Edits to a minibinder against a protoglobin domain-containing protein

The target was a protoglobin domain-containing protein from Gammaproteobacteria.

Target sequence: MHSTMKTLLEQMRITEMEIDGRKRLLEFDNQDVAALLQCRTHVENRLDDIVETFYGIQTSNPDIASLIGDADTLERLENAQRRYIMDLFAGVYDLEYTNNRLRIGLVHKRIGVEPKFYLSAVYLLHSLLVKNITDAMGTSAERDRALLALDELIYFDVTLVFETYI

Starting binder sequence: ESEAQKALKNLLKRAAAENGFDFEDVVDDVEDDADDDDDDAQILIKVLMKVLDKIPEGVDGGDDDDDDGIFFFFIFYIIFNQILQRSR

Computed backbone of the complex, before any changes:
């Protein structure tokens, strides 16, 4: 049986109608898209700091630092995270975006990552993005709107990843 | 070999078995290409990256290499927290 030859969208029967339904449940609409686009330059300007902080928390542990001795390997992982972060603010949340989020979940499941560690990583990244957006926009109505949109999108992502675990 | 290294090896062996490829073949390929100066931890990280490249992710992502990077970005954070619980 070769069902794994289909896209994850096809295997999970996730259509444009299903994506639209998921967005409606989270109240994610074009105003949220606009708010996220407003953050794009702010996040891009601090992207290196966000990524280095994310990995730096782990590499401050000597046991982990001793495992990561190859600068090329770390750079590849940091570049992958840069792409993940910038996609959150790119304004395009279609079938291809959704498929990529499903693939992220599937790879983490297949390598043996337990859900609690995956969700903890998302929490850390979310916290760093909140700090960056707040530093750039202050405690303003614009910041508040952007953080709401970010919450909605992150839950959209997490619900898709959760589907790969069940 | 540290407890963290042992735990990472065990995770990768299990991942290889469950995804239908031989962990020792991956180790051999990495060791054949390794720099003479690479220590055991560096070898293991290269093995990790190779194992991640072999994890199946479906059909549509197969026409170039740009998609491979997007799927691994949490992996060190998560794996290291998971293996550190075991090495305490």
């Amino acid at each position: 049986m070769h069902s794994t030859m289909k896209t994850l969208l096809e295997q999970m029967r996730i259509t444009e109608m299903e994506i639209d339904g998921r967005k409606r449940l989270l109240e994610f609409d074009n105003q949220d898209v606009a708010a996220l686009l407003q953050c794009r330059t702010h996040v891009e300007n601090r992207l290196d700091d966000i990524v280095e902080t994310f990995y730096g928390i782990q590499t401050s542990n000597p046991d982990i630092a001793s495992l990561i001795g190859d600068a090329d390997t770390l750079e590849r992982l940091e570049n992958a995270q840069r792409r993940y972060i910038m996609d959150l603010f790119a304004g395009v949340y279609d079938l291809e975006y959704t498929n990529n989020r499903l693939r992220i979940g599937l790879v983490h499941k297949r390598i043996g990552v337990e859900p609690k560690f995956y969700l903890s990583a998302v929490y850390l990244l979310h916290s760093l993005l909140v700090k960056n957006i707040t530093d750039a926009m202050g405690t303003s109505a614009e910041r508040d709107r952007a953080l709401l949109a970010l919450d909605e999108l992150i839950y959209f992502d997490v619900t898709l990843v959760f589907e790969t675990y069940i | 070999e540290s407890e963290a290294q042992k735990a990472l090896k065990n995770l990768l062996k299990r991942a290889a078995a469950e995804n239908g490829f031989d962990f020792e073949d991956v180790v051999d390929d990495v060791e054949d290409d390794a720099d003479d100066d690479d220590d055991d931890a560096q070898i293991l990280i290269k093995v990790l990256m190779k194992v991640l490249d072999k994890i199946p992710e479906g059909v549509d992502g197969g026409d170039d290499d740009d998609d491979d990077g997007i799927f691994f970005f949490f992996i060190f954070y998560i794996i290291f927290n998971q293996i550190l619980q075991r090495s305490r």

All structures and binding effects described here were computed, not measured.

Variant 1. Predicted binding verdict, I78S in the binder: improved. In helix 4, isoleucine had contacted target V113, F117, Y118 and A121, whereas serine reached only V113 and F117. A gain despite less contact suggested that this spot was cramped for isoleucine. The edit was carried forward.

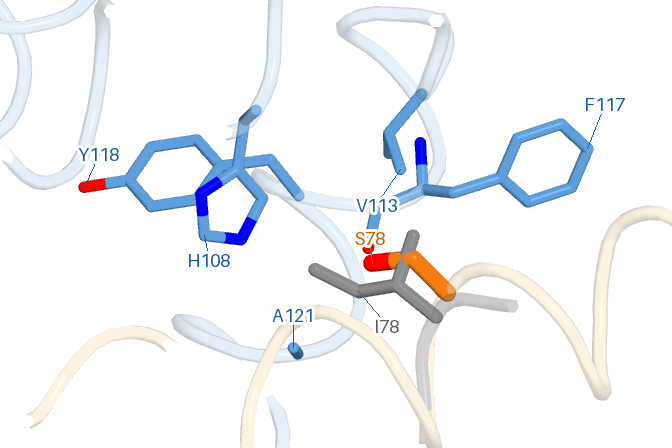
I78S near target H108, V113, F117, Y118 and A121, with the old side chain gray, the new one orange and target residues blue. In every panel, a dashed line is a polar contact in that particular model; only those that persist from model to model count as bonds in the text.

Variant 2. For A15L with F76Y, the model expected binding to fall. In helix 1, leucine met target I111 as alanine had. In helix 4, phenylalanine had grazed target Q58, while tyrosine lay against L77. Binder N19 lost its hydrogen bond to the target R110 backbone, perhaps displaced by the nearby leucine. Neither edit was kept.

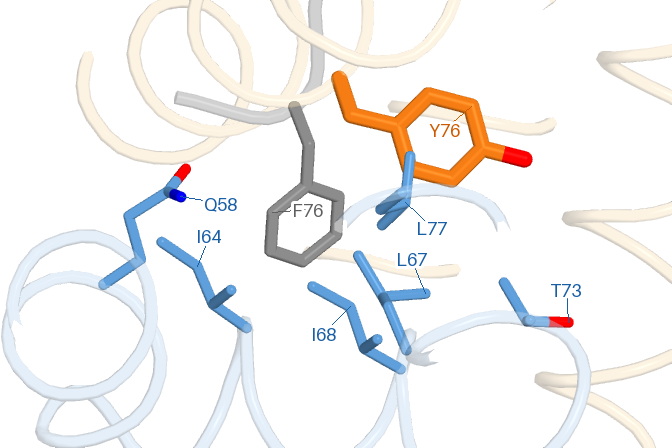
F76Y near target Q58, L67, I68, T73 and L77.

Variant 3. Under F71W and I79V, predicted binding to the target was better. The larger ring at loop position 71 retained target I104 and V107 and added R103, plausibly by covering more surface. Valine in helix 4 brushed target V113, where isoleucine had made no lasting contact. Their contributions could not be separated, and both were retained.

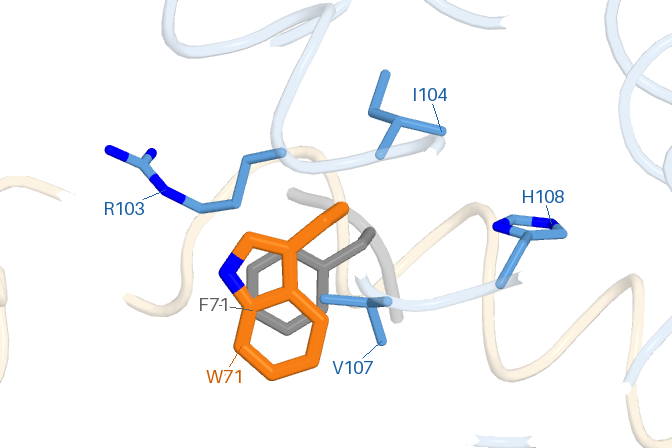
F71W near target R103, I104, V107 and H108.

Variant 4. With W71A and F76W included, the binder was predicted to underperform the running best by a wide margin. Alanine kept target R103 and I104 but lost V107, while tryptophan at 76 met the same T73 and L77 as phenylalanine. Lost ring surface at 71 or crowding at 76 could have been responsible. Both edits were dropped.

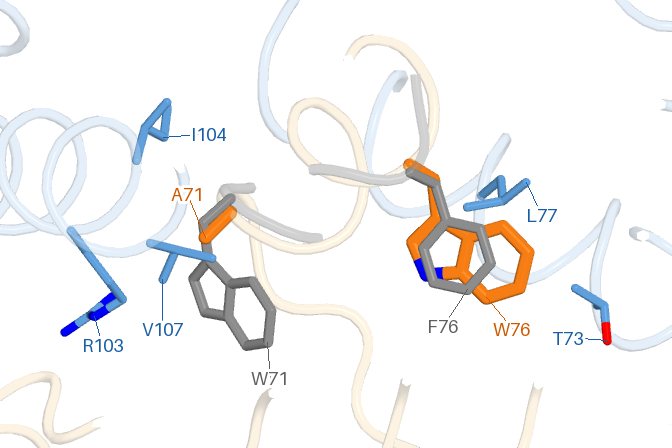
W71A and F76W near target T73, L77, R103, I104 and V107.

Variant 5. Predicted binding verdict, I45M and N81Q in the binder: improved. Methionine in helix 3 preserved the contact with target L67. Glutamine in helix 4, like asparagine, hydrogen-bonded to target Q58 and touched F117. Binder A41 gained target S66, but the unchanged partners of the edited residues left the gain largely unexplained. Both edits entered the running best.

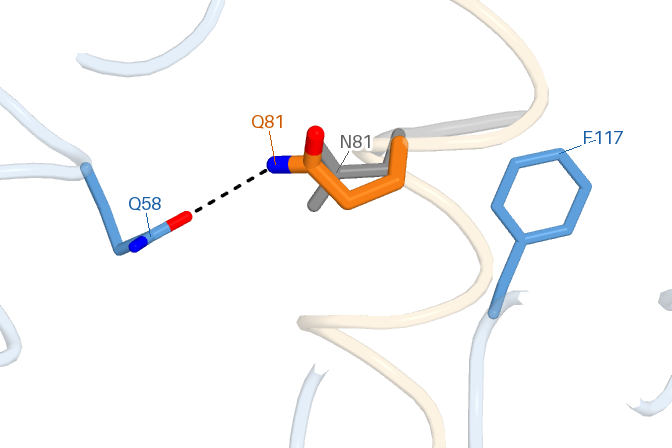
N81Q near target Q58 and F117.

Variant 6. For F74W with Q85F, the model expected weaker binding. Loop residue F74 occupied a largely hydrophobic pocket of target Y84, I104, Y118, A121 and V122. Tryptophan also reached L125, but binder F73 lost target L125 and Y55, suggesting crowding. In helix 4, Q85F replaced a hydrogen bond to target K116 with nonpolar contact. The pair was discarded.

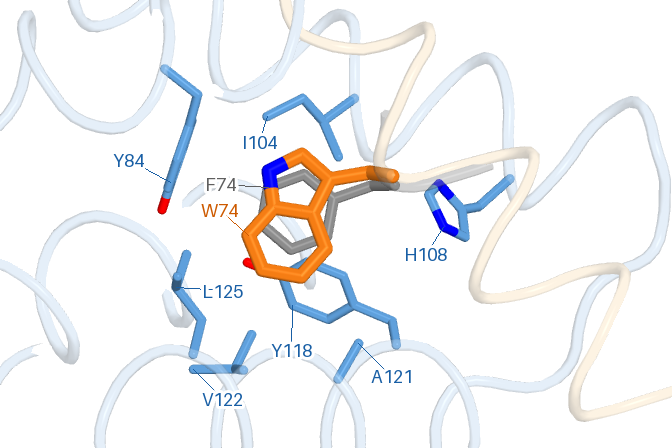
F74W near target Y84, I104, Y118, A121, V122 and L125.

Variant 7. Under F74L and S78Y, predicted binding was far worse. The model could not place the binder reliably, so no new contacts could be read. The edits removed the pocket's phenyl ring and a serine that by then hydrogen-bonded to target H108 and the Y118 backbone. Tyrosine may have been too large for the serine's niche. The running best stood.

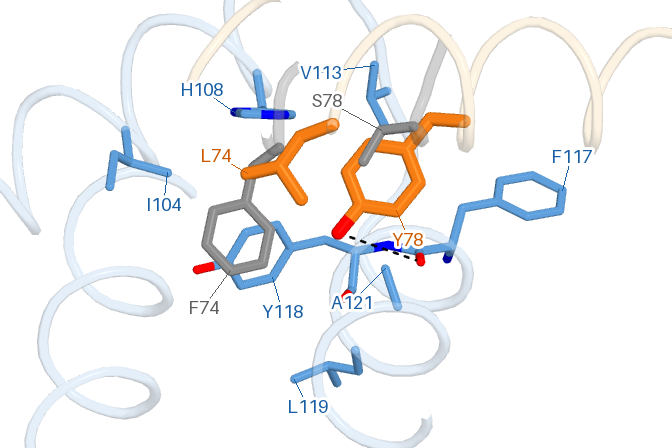
S78Y and F74L near target I104, H108, F117, Y118 and A121.

Variant 8. With D67P and L84A present, the binder was expected to trail the running best. Loop residue D67 had only grazed target R83, and proline made no steady contact. In helix 4, leucine had rested against target N61 and I64, which alanine scarcely reached. Binder Q81 also lost its hydrogen bond to target Q58, suggesting a loosened helix end. Neither edit was adopted.

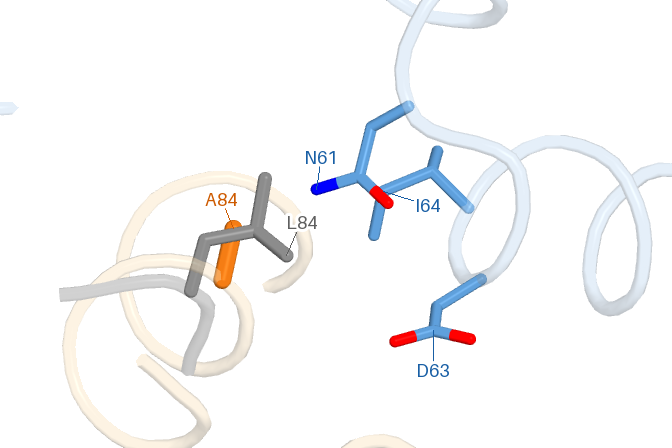
L84A near target N61, D63 and I64.

Variant 9. Predicted binding verdict, F73M and L84V in the binder: worsened. At loop position 73, methionine kept target F54, A80 and Q81 but exchanged Y55 and L125 for Y84. Valine held target I64 and lost N61, again suggesting that position 84 needed leucine's reach, although the edit was not isolated. Both were set aside.

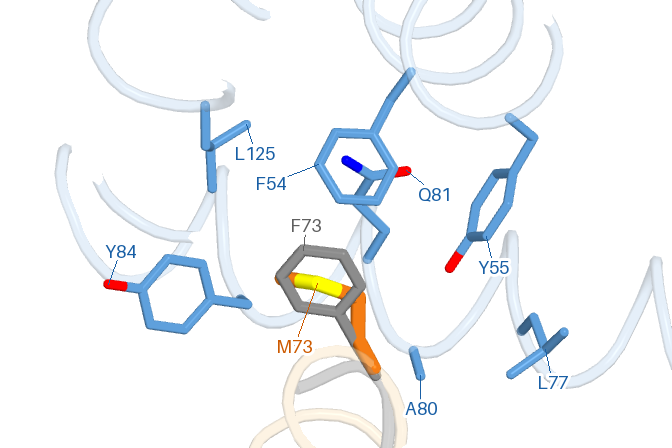
F73M near target F54, Y55, A80, Q81, Y84 and L125.

Variant 10. For P56L with S78Q, the model expected binding to fall. At loop position 56, leucine met target V107, whereas proline had skimmed R110. Glutamine kept the hydrogen bond to target H108 and added contact with V113 and A121, but lacked serine's bond to the Y118 backbone. As with isoleucine, extra bulk at 78 appeared unhelpful. Neither edit was kept.

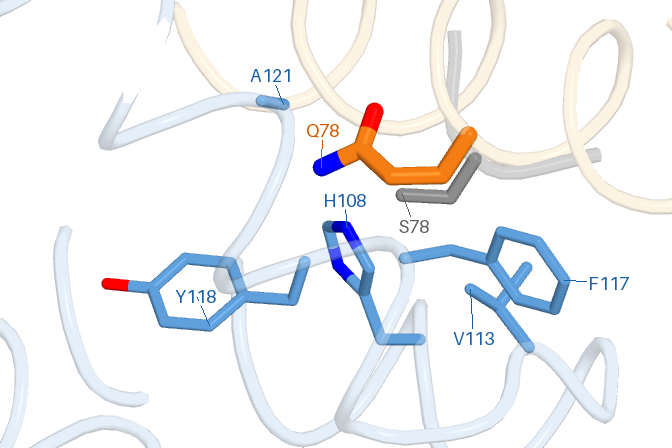
S78Q near target H108, V113, F117, Y118 and A121.

Variant 11. Under F72M and F74L, computed binding was worse. At loop position 72, methionine retained target R76 and L77 but lost A80. Leucine at 74 lost target Y118 and V122, apparently underfilling the pocket. The binder could still be placed with F74L, which implicated S78Y in the larger loss of variant 7. The pair was dropped.

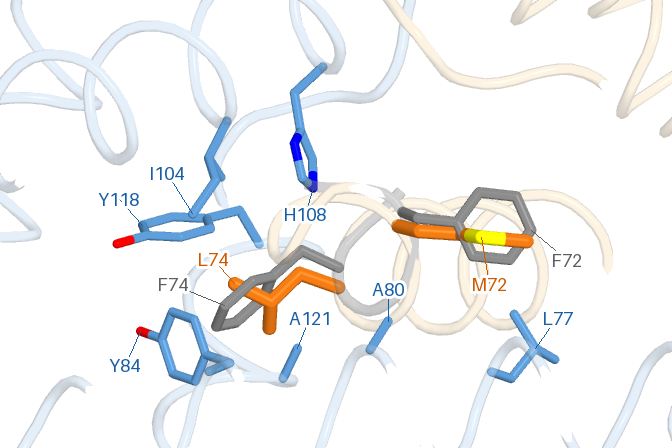
F74L and F72M near target L77, A80, Y84, I104, Y118 and A121.

Variant 12. With L11V and F72Q included, the binder was predicted to underperform the running best. In helix 1, light contact with target I111, G112 and V113 shrank to I111 alone. Glutamine at 72 held none of phenylalanine's contacts with target R76, L77 and A80, probably because a polar amide suited that patch poorly. Neither edit went forward.

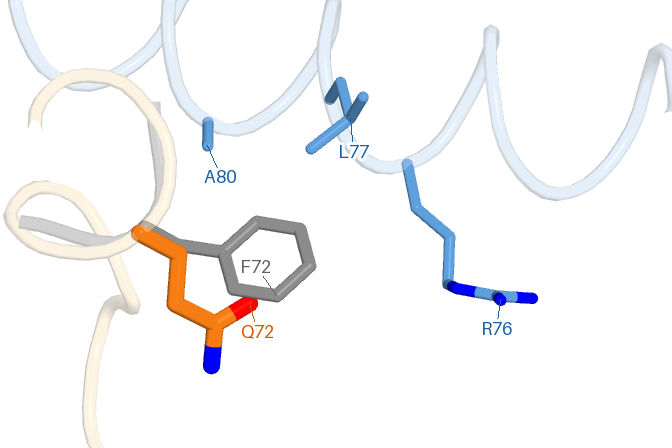
F72Q near target R76, L77 and A80.

Variant 13. Predicted binding verdict, N19Y and M45L in the binder: greatly worsened. Tyrosine in helix 1 maintained a hydrogen bond to the target R110 backbone and added packing there. Leucine at 45 met target T73 instead of L67, and binder L8 lost L67 too. Uncovering that hydrophobic residue may have contributed, but hardly explained the size of the drop. Both edits were rejected.

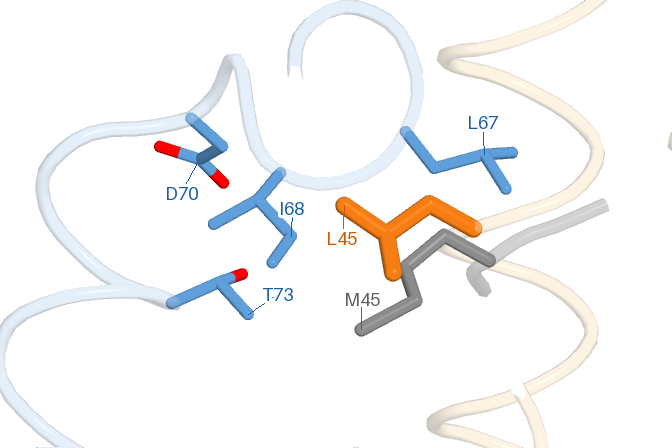
M45L near target L67, I68, D70 and T73.

Variant 14. For A15M, the model expected binding to decline. Methionine touched target I111 just as alanine had, while binder S78 lost its bond to the target Y118 backbone and binder R86 its salt bridge with target E114. Together with variant 2, this suggested that bulk at 15 shifted the binder without gaining a partner. Alanine was retained.

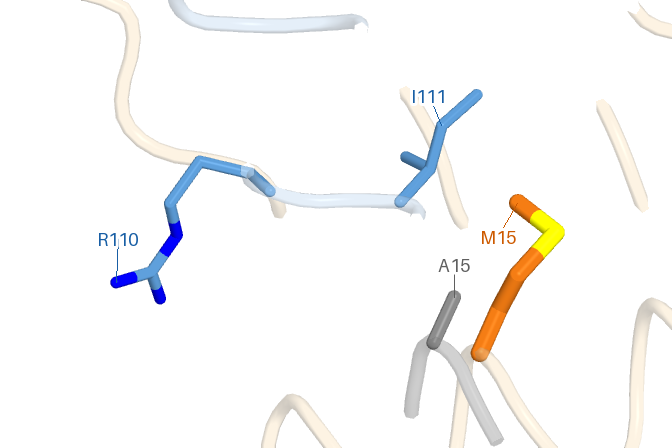
A15M near target R110 and I111.

Variant 15. Under F73P and I75V, predicted binding was better. Proline kept target A80, gave up F54, Y55, Q81 and L125, and gained Y84 and I104. Valine in helix 4 kept target V107 and H108 but lost I111. Binder W71 moved to target T73 and R76, so proline's constrained backbone may have favored a better-fitting loop, although valine's share was unknown. Both edits were carried forward.

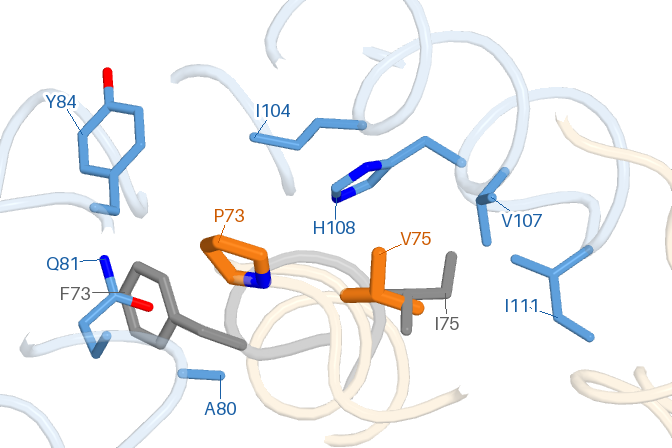
F73P and I75V near target A80, Y84, I104, V107, H108 and I111.

Variant 16. With F74A and R86F present, the binder was expected to fall far behind the running best. F74 had filled the pocket, now including target F54 and L125, and its backbone had hydrogen-bonded to target Q81. Alanine merely brushed Q81 and H108. In helix 4, R86F removed the salt bridge with target E114. Either loss could have mattered, and both edits were discarded.

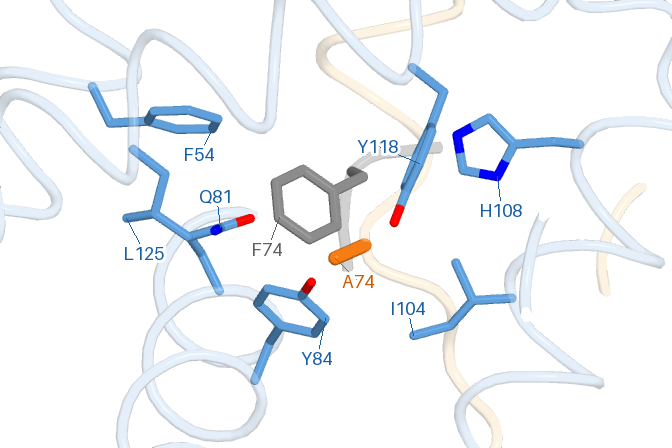
F74A near target F54, Q81, Y84, H108, Y118 and L125.

Variant 17. Predicted binding verdict, A41I and F80Y in the binder: greatly worsened. In helix 3, isoleucine met the same target S66 and L67 as alanine. In helix 4, F80 had lain among target Q58, I64, L67 and I68, but tyrosine kept only I64, perhaps because this mostly nonpolar patch could not accommodate its hydroxyl. Binder W71 also lost target T73, R76 and L77. The running best was unchanged.

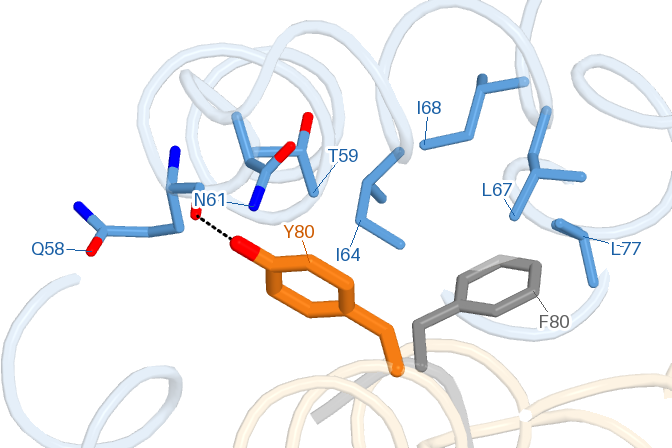
F80Y near target Q58, I64, L67 and I68.

Variant 18. For E57D with F80T, the model expected binding to fall sharply. Aspartate at loop position 57 formed a salt bridge with target R103, which glutamate had only grazed. Threonine, like tyrosine, retained only target I64, suggesting that the new charge pair could not offset the missing phenyl ring. Neither edit was kept.

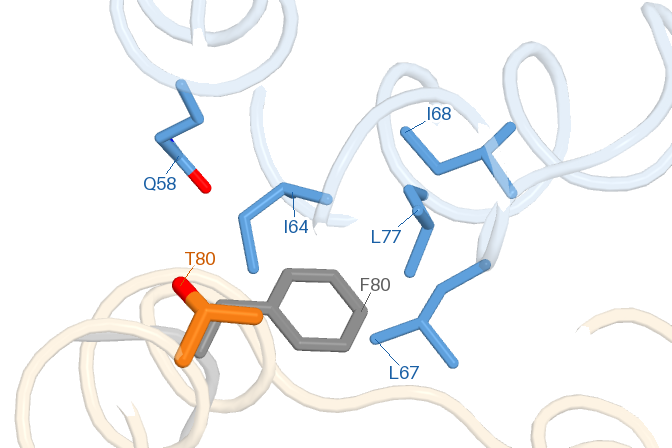
F80T near target Q58, I64, L67 and I68.

The best design overall was variant 15, carrying I45M, F71W, F73P, I75V, I78S, I79V and N81Q. It had a confidently modelled interface and was predicted to bind far better than the starting design.

Final binder sequence: ESEAQKALKNLLKRAAAENGFDFEDVVDDVEDDADDDDDDAQILMKVLMKVLDKIPEGVDGGDDDDDDGIWFPFVFYSVFQQILQRSR

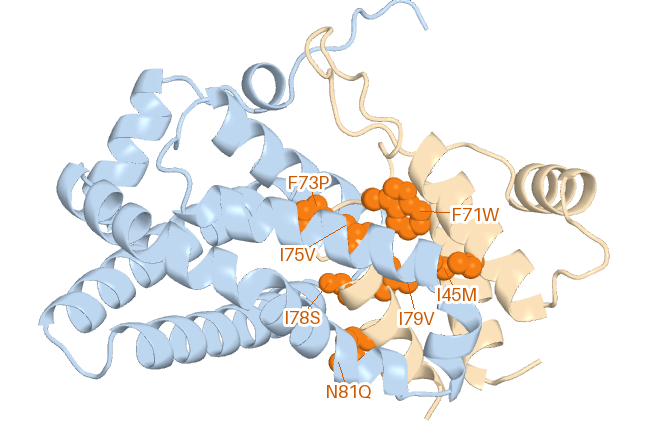
The final complex, with the target pale blue, the binder pale orange and side chains that differ from the start as orange spheres.

The predictions favored an interface carried by binder helix 4 and the preceding loop, although most edits were paired and single-position preferences remained inferences. Phenylalanine was preferred at binder 74, in the pocket around target Y84, Y118, A121 and V122, and at 80, against target I64, L67 and I68. Aromatic rings at 71, 72 and 76, proline at 73, valines at 75 and 79, methionine at 45 and leucine at 84 supplied further packing, as did the unedited Y77.

Small side chains were favored at binder 78, where serine hydrogen-bonded to target H108, and at 15, beside target I111. The best design also paired binder Q81 with target Q58, binder R86 with target E114, and binder N19 with the target R110 backbone. The predictions argued against bulk at 15 or 78, shortening 84, and replacing phenylalanine at 72, 74, 76 or 80, even with another aromatic residue where one was tried.